# Mutations at the interface of a minibinder with a bacterial RES domain-containing protein

The surface covered by this 87-residue minibinder, on a bacterial RES domain-containing protein, comprised a largely hydrophobic helix, a loop bearing nonpolar and acidic side chains, and part of the C-terminal segment.

Target sequence: MRTAWRIATDTPTYTADDPSGTGARITGGRWNRKGTPMVYAASSIALACLETLVHIGAGGLPLNRYLVRIDIPDDVWEAAGRLTAATAPIGWDAVPAGKVSLDAGEDWVAAGRSALLLVPSIVVPEEWNVLVNPAHAEAGRLGWGKVRRWVYDARYGGM

Starting binder sequence: GPLDRLTEADLERLDGDERERLRRELIRAMKEMVFFIFADGDPDDPELRRQFERVFRSMSLLRLFRLFRQLRRQYEQRRRARRRRRR

Computed backbone of the complex, before any changes:
Amino acid sequence: MRTAWRIATDTPTYTADDPSGTGARITGGRWNRKGTPMVYAASSIALACLETLVHIGAGGLPLNRYLVRIDIPDDVWEAAGRLTAATAPIGWDAVPAGKVSLDAGEDWVAAGRSALLLVPSIVVPEEWNVLVNPAHAEAGRLGWGKVRRWVYDARYGGM
Amino acid sequence: GPLDRLTEADLERLDGDERERLRRELIRAMKEMVFFIFADGDPDDPELRRQFERVFRSMSLLRLFRLFRQLRRQYEQRRRARRRRRR
């Protein structure tokens, strides 16, 4: 059993541990266009934390966040597609995200090759982000749950 | 501090020993900043501390330096906010 992690929030329409990929379907991401469901996770809690801090930047504190655990059966993990910083298509790391990474993610989903695609983190390319295709037949074998509330600095919350 | 005055160009002038010393100093500083930002958790969670160490050690010096600069800005903003609330 392998584990992937998210730091995510509840919304009025879906919870932090929602496995459907609705959040990314609405907003798009580096690897998916708007309209394509996808779940973005990190290979470790520390990576999820760093990505959240970098994404938020110097702005406000993230409130109502949860640490979400994704439990991955070993055979689902072994079947994952894999891109490394060395093997990912040139331009995958563009800022803002460009056609190259979007096409790679869209093609992977459309082909239905695997439930998971491991990709380099834009923040720490030596580490994996774990992408989940919720439409894949094996995606239902993943376990999802909120582990605990994730709080960055309670003093800011009380100001 | 001394790390705040460095530039990416400075990194190119360092020899191997200097690069290793800088890497260790950056990792130490980044761990302190990350745990300061997570004040309402257990900042000494040994497993999370090991994860951060592993992730930082996986990075090239240049990427580590760039991440340090990004985190430093967040750290300074949060530190200033705390000072304004002190008596």

All structures and effects on binding were computed rather than measured, with outcomes judged by an interface score. Each variant was built on and compared with the baseline, the best design up to that point. Below, mutations belong to the binder, and three-letter residue names refer to the target unless marked otherwise.

## Variant 1

Glutamine 51, hydrogen-bonded to the Ile45 and Ala46 backbone, was mutated to glutamate; serine 58, hydrogen-bonded to Glu127, to arginine; and arginine 78, against Leu61 and Tyr156, to alanine. The variant was superior by the score and became the baseline. The glutamate kept the backbone bonds, and the alanine retained Leu61. The new arginine formed a salt bridge with Glu127 and bonded to the Glu126 backbone, plausibly helping by complementing this acidic loop.

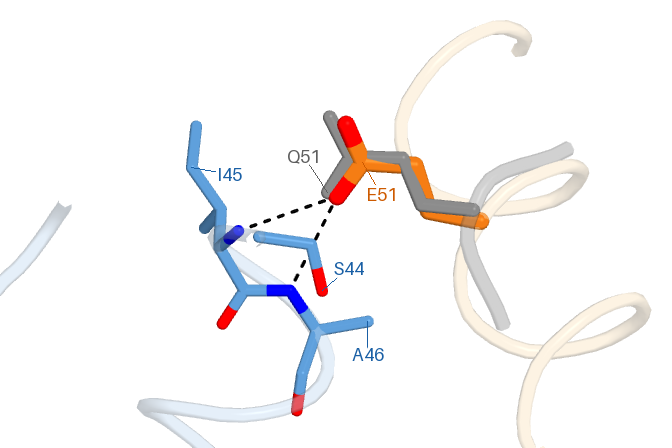
Glutamine 51 to glutamate near Ser44, Ile45 and Ala46, with the old side chain gray, the new one orange and target residues blue. Dashes in these pictures mark polar contacts in a single prediction; the text follows the consensus of the predictions, so the two can differ.

## Variant 2

Leucine 48 to valine, arginine 63 to aspartate and glutamine 74 to leucine were combined. The leucine had touched Ile45, Ala46 and Trp150, the arginine had paired with Glu126, and the glutamine had bonded to the Leu53, Gly57 and Gly60 backbone. By the score, the result was far inferior. The binder shifted: valine only grazed Ile45, aspartate had no steady partner, and the new leucine met Tyr152. Lost packing and polar bonds probably both contributed.

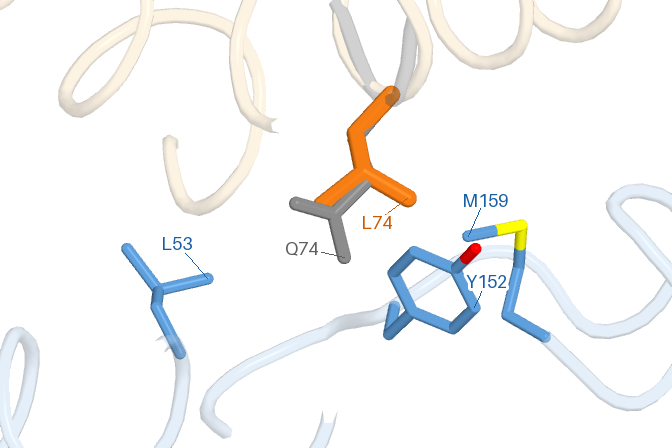
Glutamine 74 to leucine near Leu53, Tyr152 and Met159, with the earlier binder superposed.

## Variant 3

The mutations were phenylalanine 38 to methionine, arginine 54 to serine and leucine 71 to asparagine. The ring had nestled among residues including Cys49, Leu53 and Trp150, while the arginine paired with Glu127 and the leucine touched Leu53. This combination scored as far inferior. In a shifted pose, methionine met Cys49, Trp150 and Tyr152, asparagine bonded to Tyr156, and serine lacked a partner. These contacts apparently could not replace the salt bridge and Leu53 packing.

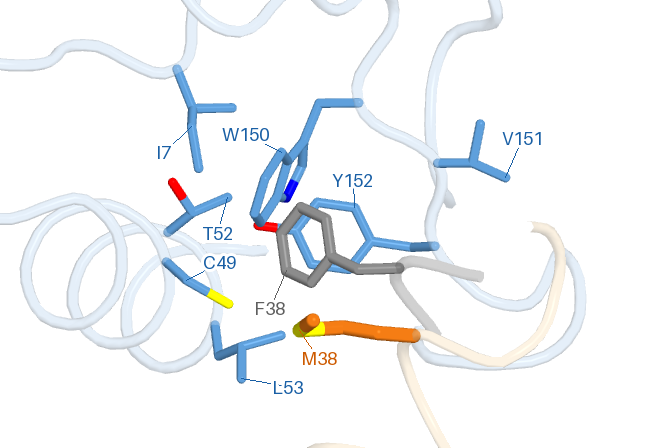
Phenylalanine 38 to methionine near Cys49, Leu53, Trp150 and Tyr152.

## Variant 4

Leucine 71, against Leu53, and glutamine 77, against Leu61, were each mutated to methionine. The pair proved inferior by the score. The methionines only brushed Leu53 and Ala58, respectively, suggesting that shape mattered as well as hydrophobicity.

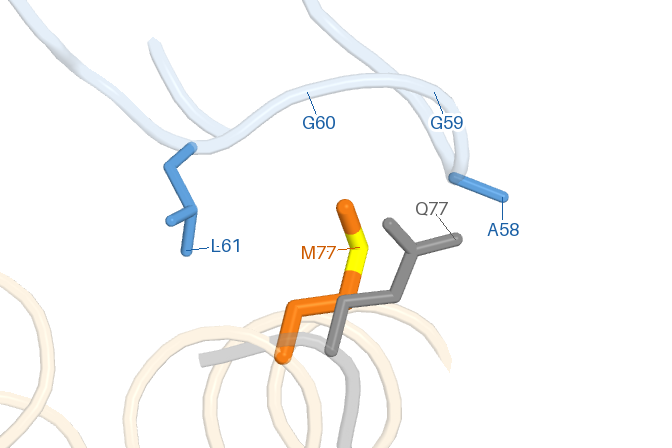
Glutamine 77 to methionine near Ala58 and Leu61.

## Variant 5

Isoleucine 37, touching Leu53 and Pro62, was changed to arginine; leucine 48, touching Ile45, Ala46 and Trp150, to aspartate; and glutamine 70, bonded to the Leu53 backbone, to asparagine. The score rated this far inferior. The binder moved, with a backbone bond from the arginine to Val151, aspartate paired with Arg148, and asparagine against Val54. Charged replacements likely sacrificed more hydrophobic burial than the new bonds repaid.

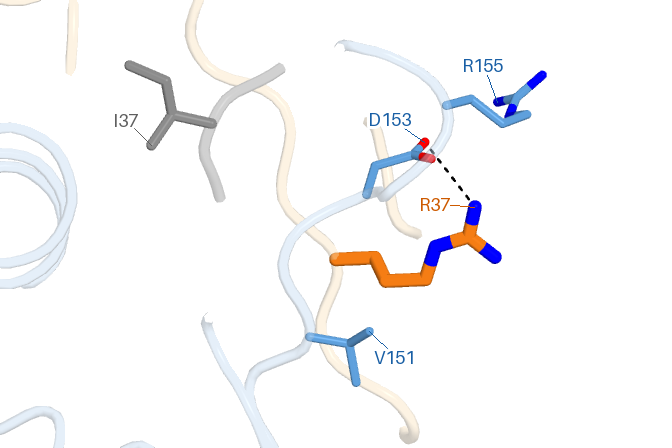
Isoleucine 37 to arginine near Val151, Asp153 and Arg155, with the earlier binder superposed.

## Variant 6

Phenylalanine 52, resting on Ala46, Cys49 and Leu50, was mutated to tryptophan, and alanine 78, on Leu61, to valine. The design was far inferior by the score. Tryptophan kept Ala46 and Cys49 but lost Leu50, and valine only skimmed Leu61 and Pro62. The larger ring may have fitted the target helix poorly, although its effect was not isolated.

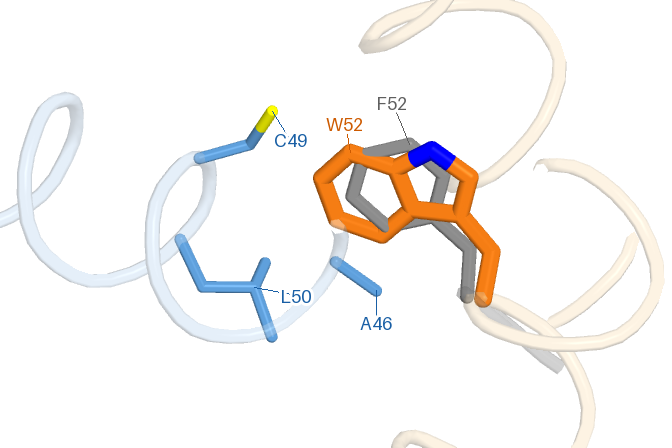
Phenylalanine 52 to tryptophan near Ala46, Cys49 and Leu50.

## Variant 7

Valine 34 to lysine accompanied glutamate 51 to histidine and alanine 78 to valine. The original residues had, respectively, grazed Leu50 and Leu53, bonded to the Ile45 and Ala46 backbone, and touched Leu61. A far inferior score followed. The binder adopted a different pose, with histidine on Ile26, lysine just reaching Gly59, and valine on Leu61. Losing the glutamate's backbone bonds may have removed an anchor.

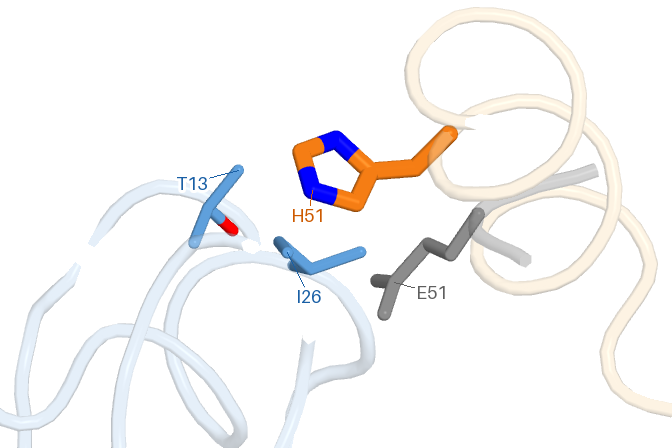
Glutamate 51 to histidine near Thr13 and Ile26, with the earlier binder superposed.

## Variant 8

This variant changed phenylalanine 36 to isoleucine, phenylalanine 52 to glutamate, arginine 63 to alanine and alanine 78 to lysine. The first had lacked steady target contact; the others had engaged the helix around Cys49, Glu126 and Leu61, respectively. It was far inferior by the score, and the binder could not be placed reliably. A charge at hydrophobic position 52 was a plausible cause, since burying a carboxylate is costly.

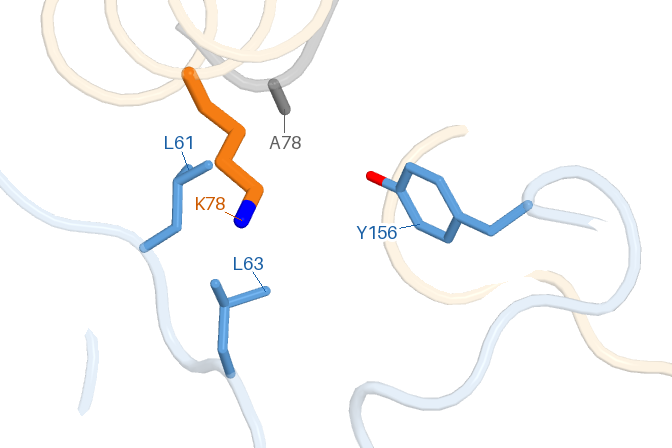
Alanine 78 to lysine, overlaid on the baseline pose near Leu61, Leu63 and Tyr156.

## Variant 9

Phenylalanine 38, among Cys49, Leu53 and neighbors, was mutated to arginine; leucine 48, on Ile45, Ala46 and Trp150, to methionine; and methionine 59, on Val124, to valine. By the score, the baseline remained far superior. The pose shifted, with arginine against Cys49, Trp150 and Tyr152, methionine retaining only Ile45, and valine still on Val124. Reduced coverage of the nonpolar helix probably contributed.

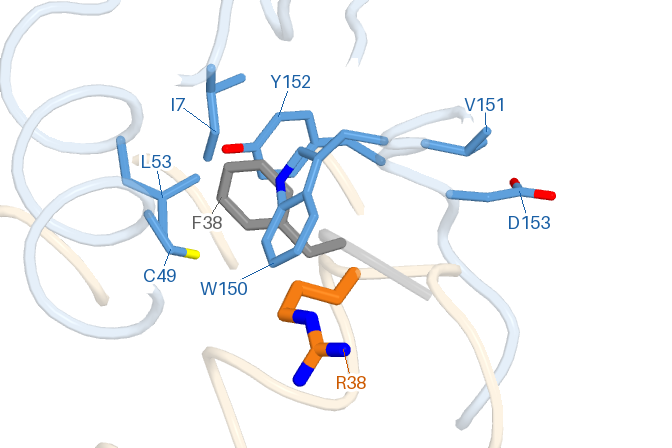
Phenylalanine 38 to arginine near Cys49, Leu53, Trp150 and Tyr152.

## Variant 10

Phenylalanine 38 to valine, aspartate 40 to serine, serine 60 to glutamate and glutamine 70 to isoleucine were introduced together. The ring had occupied the patch around Leu53, the aspartate had grazed Tyr152, the serine had lacked a steady partner, and the glutamine had bonded to the Leu53 backbone. Superior by the score, this set was carried forward.

Valine lay against Trp150 and Tyr152, serine against Val151 and isoleucine against Val54, while glutamate brushed Glu126. Binder Ile37 left Leu53 and Pro62 and formed a backbone-to-backbone hydrogen bond with Asp153, as binder Ala39 did with Val151. Smaller side chains may have let the binder loop settle along the target's C-terminal segment.

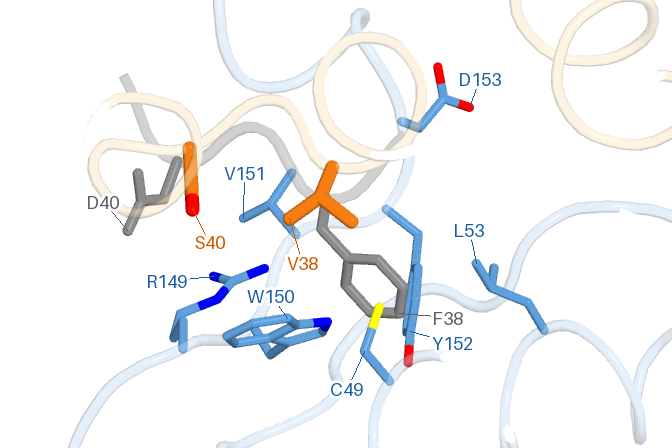
Phenylalanine 38 to valine and aspartate 40 to serine near Trp150, Val151 and Tyr152.

## Variant 11

Phenylalanine 52, on Ala46, Cys49 and Leu50, was changed to glutamine, and valine 55, on Val124 and Glu127, to serine. The outcome was far inferior by the score, with no dependable placement of the binder. Polar substitutions presumably disrupted the hydrophobic center of the interface.

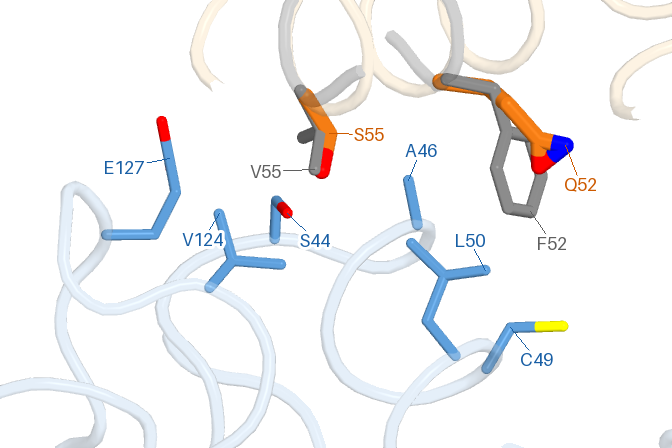
Phenylalanine 52 to glutamine and valine 55 to serine, overlaid on the baseline pose near Ala46, Leu50 and Val124.

## Variant 12

Glycine 41, without steady target contact, and phenylalanine 56, on Leu50, were each mutated to leucine. The score rated the variant superior, making it the baseline. Binder Leu41 reached Trp150, and binder Leu56 kept Leu50. Asp153 lost its bond to binder Ile37 but gained a salt bridge with binder Arg85. Added nonpolar contact with the tryptophan ring was a possible source of the gain.

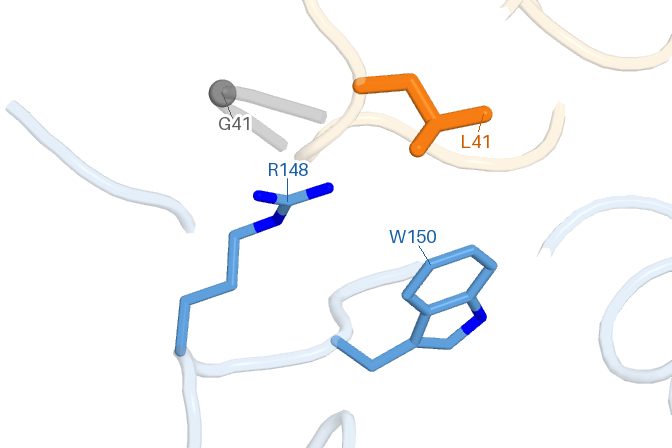
Glycine 41 to leucine near Arg148 and Trp150, with the earlier binder superposed.

## Variant 13

Serine 40, bonded to the Val151 backbone, was changed to proline; leucine 41, on Trp150, to glutamate; and arginine 58, engaging Glu126 and Glu127, to tyrosine. Together they were far inferior by the score. Proline lost steady contact, glutamate lay against Arg148, and tyrosine scarcely reached Glu126. Proline lacks a backbone amide hydrogen and tyrosine a positive charge, which likely compounded the lost Trp150 packing.

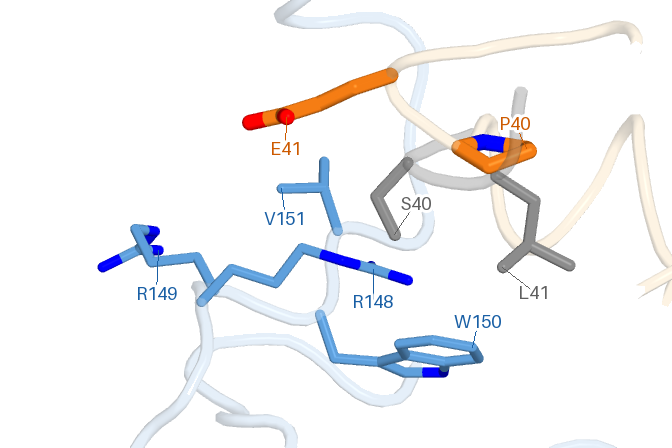
Serine 40 to proline and leucine 41 to glutamate near Arg148, Trp150 and Val151.

## Variant 14

Leucine 71, against Leu53, was mutated to lysine, and glutamine 74, bonded to the Gly57 backbone, to tyrosine. This pair scored as far inferior, and its pose was uncertain. A charge beside Leu53 or a bulky ring near Gly57 may have been poorly accommodated.

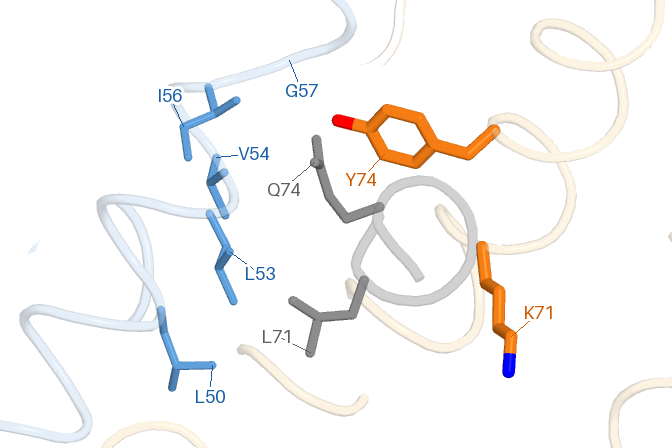
Leucine 71 to lysine and glutamine 74 to tyrosine, overlaid on the baseline pose near Leu53, Val54 and Gly57.

## Variant 15

Glutamate 51, bonded to the Ile45 and Ala46 backbone, was returned to glutamine; arginine 63, on Pro125, was changed to glutamine; and arginine 72, without a steady partner, to lysine. The variant was inferior by the score. Binder Gln51 kept the bonds but lost packing with Ser44 and Ala46, binder Gln63 only grazed Val123 and Pro125, and the lysine remained unengaged. A negative charge may better suit the exposed amides at the start of the target helix, although position 51 was never changed alone.

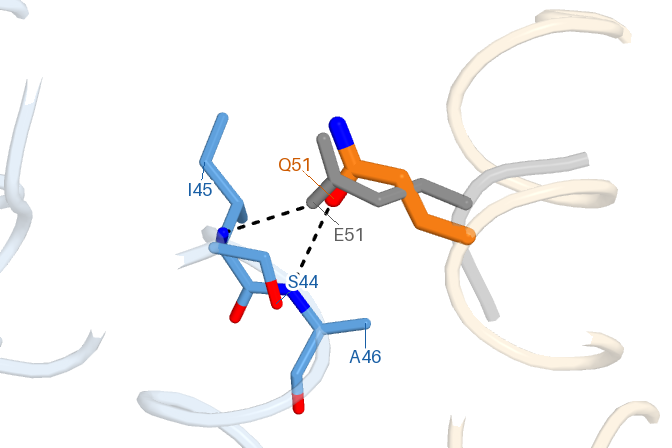
Glutamate 51 to glutamine near Ser44, Ile45 and Ala46.

## Final design and target preferences

Variant 12, which also carried the mutations of variants 1 and 10, was the best overall. It was far superior to the start by the score, and its interface was predicted with confidence.

Final binder sequence: GPLDRLTEADLERLDGDERERLRRELIRAMKEMVFFIVASLDPDDPELRREFERVLRRMELLRLFRLFRILRRQYEQARRARRRRRR

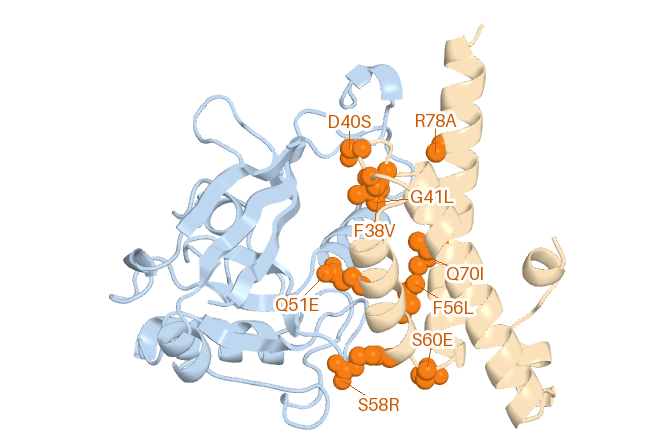
The final complex, with the target pale blue, the binder pale orange and side chains differing from the start as orange spheres.

The predictions favored a hydrophobic center: binder Val34, Leu48, Phe52, Leu56, Ile70 and Leu71 over the target helix from Ile45 to Val54, and binder Val55 and Met59 on target Val124. Around it they favored hydrogen bonds from binder Glu51 and Gln74 to the target backbone, and arginines at binder positions 54, 58 and 85 opposite target Glu127 and Asp153. In the preferred loop, small binder residues Ala39 and Ser40 paired with the target Val151 backbone, flanked by aliphatic side chains at 38 and 41 on target Trp150.

Because mutations always came in groups, individual contributions remained inferences. The predictions disfavored combinations that put polar or charged residues at binder positions 48, 52, 55 or 71, enlarged the ring at 52, placed proline at 40, or removed the arginines facing the acidic loop.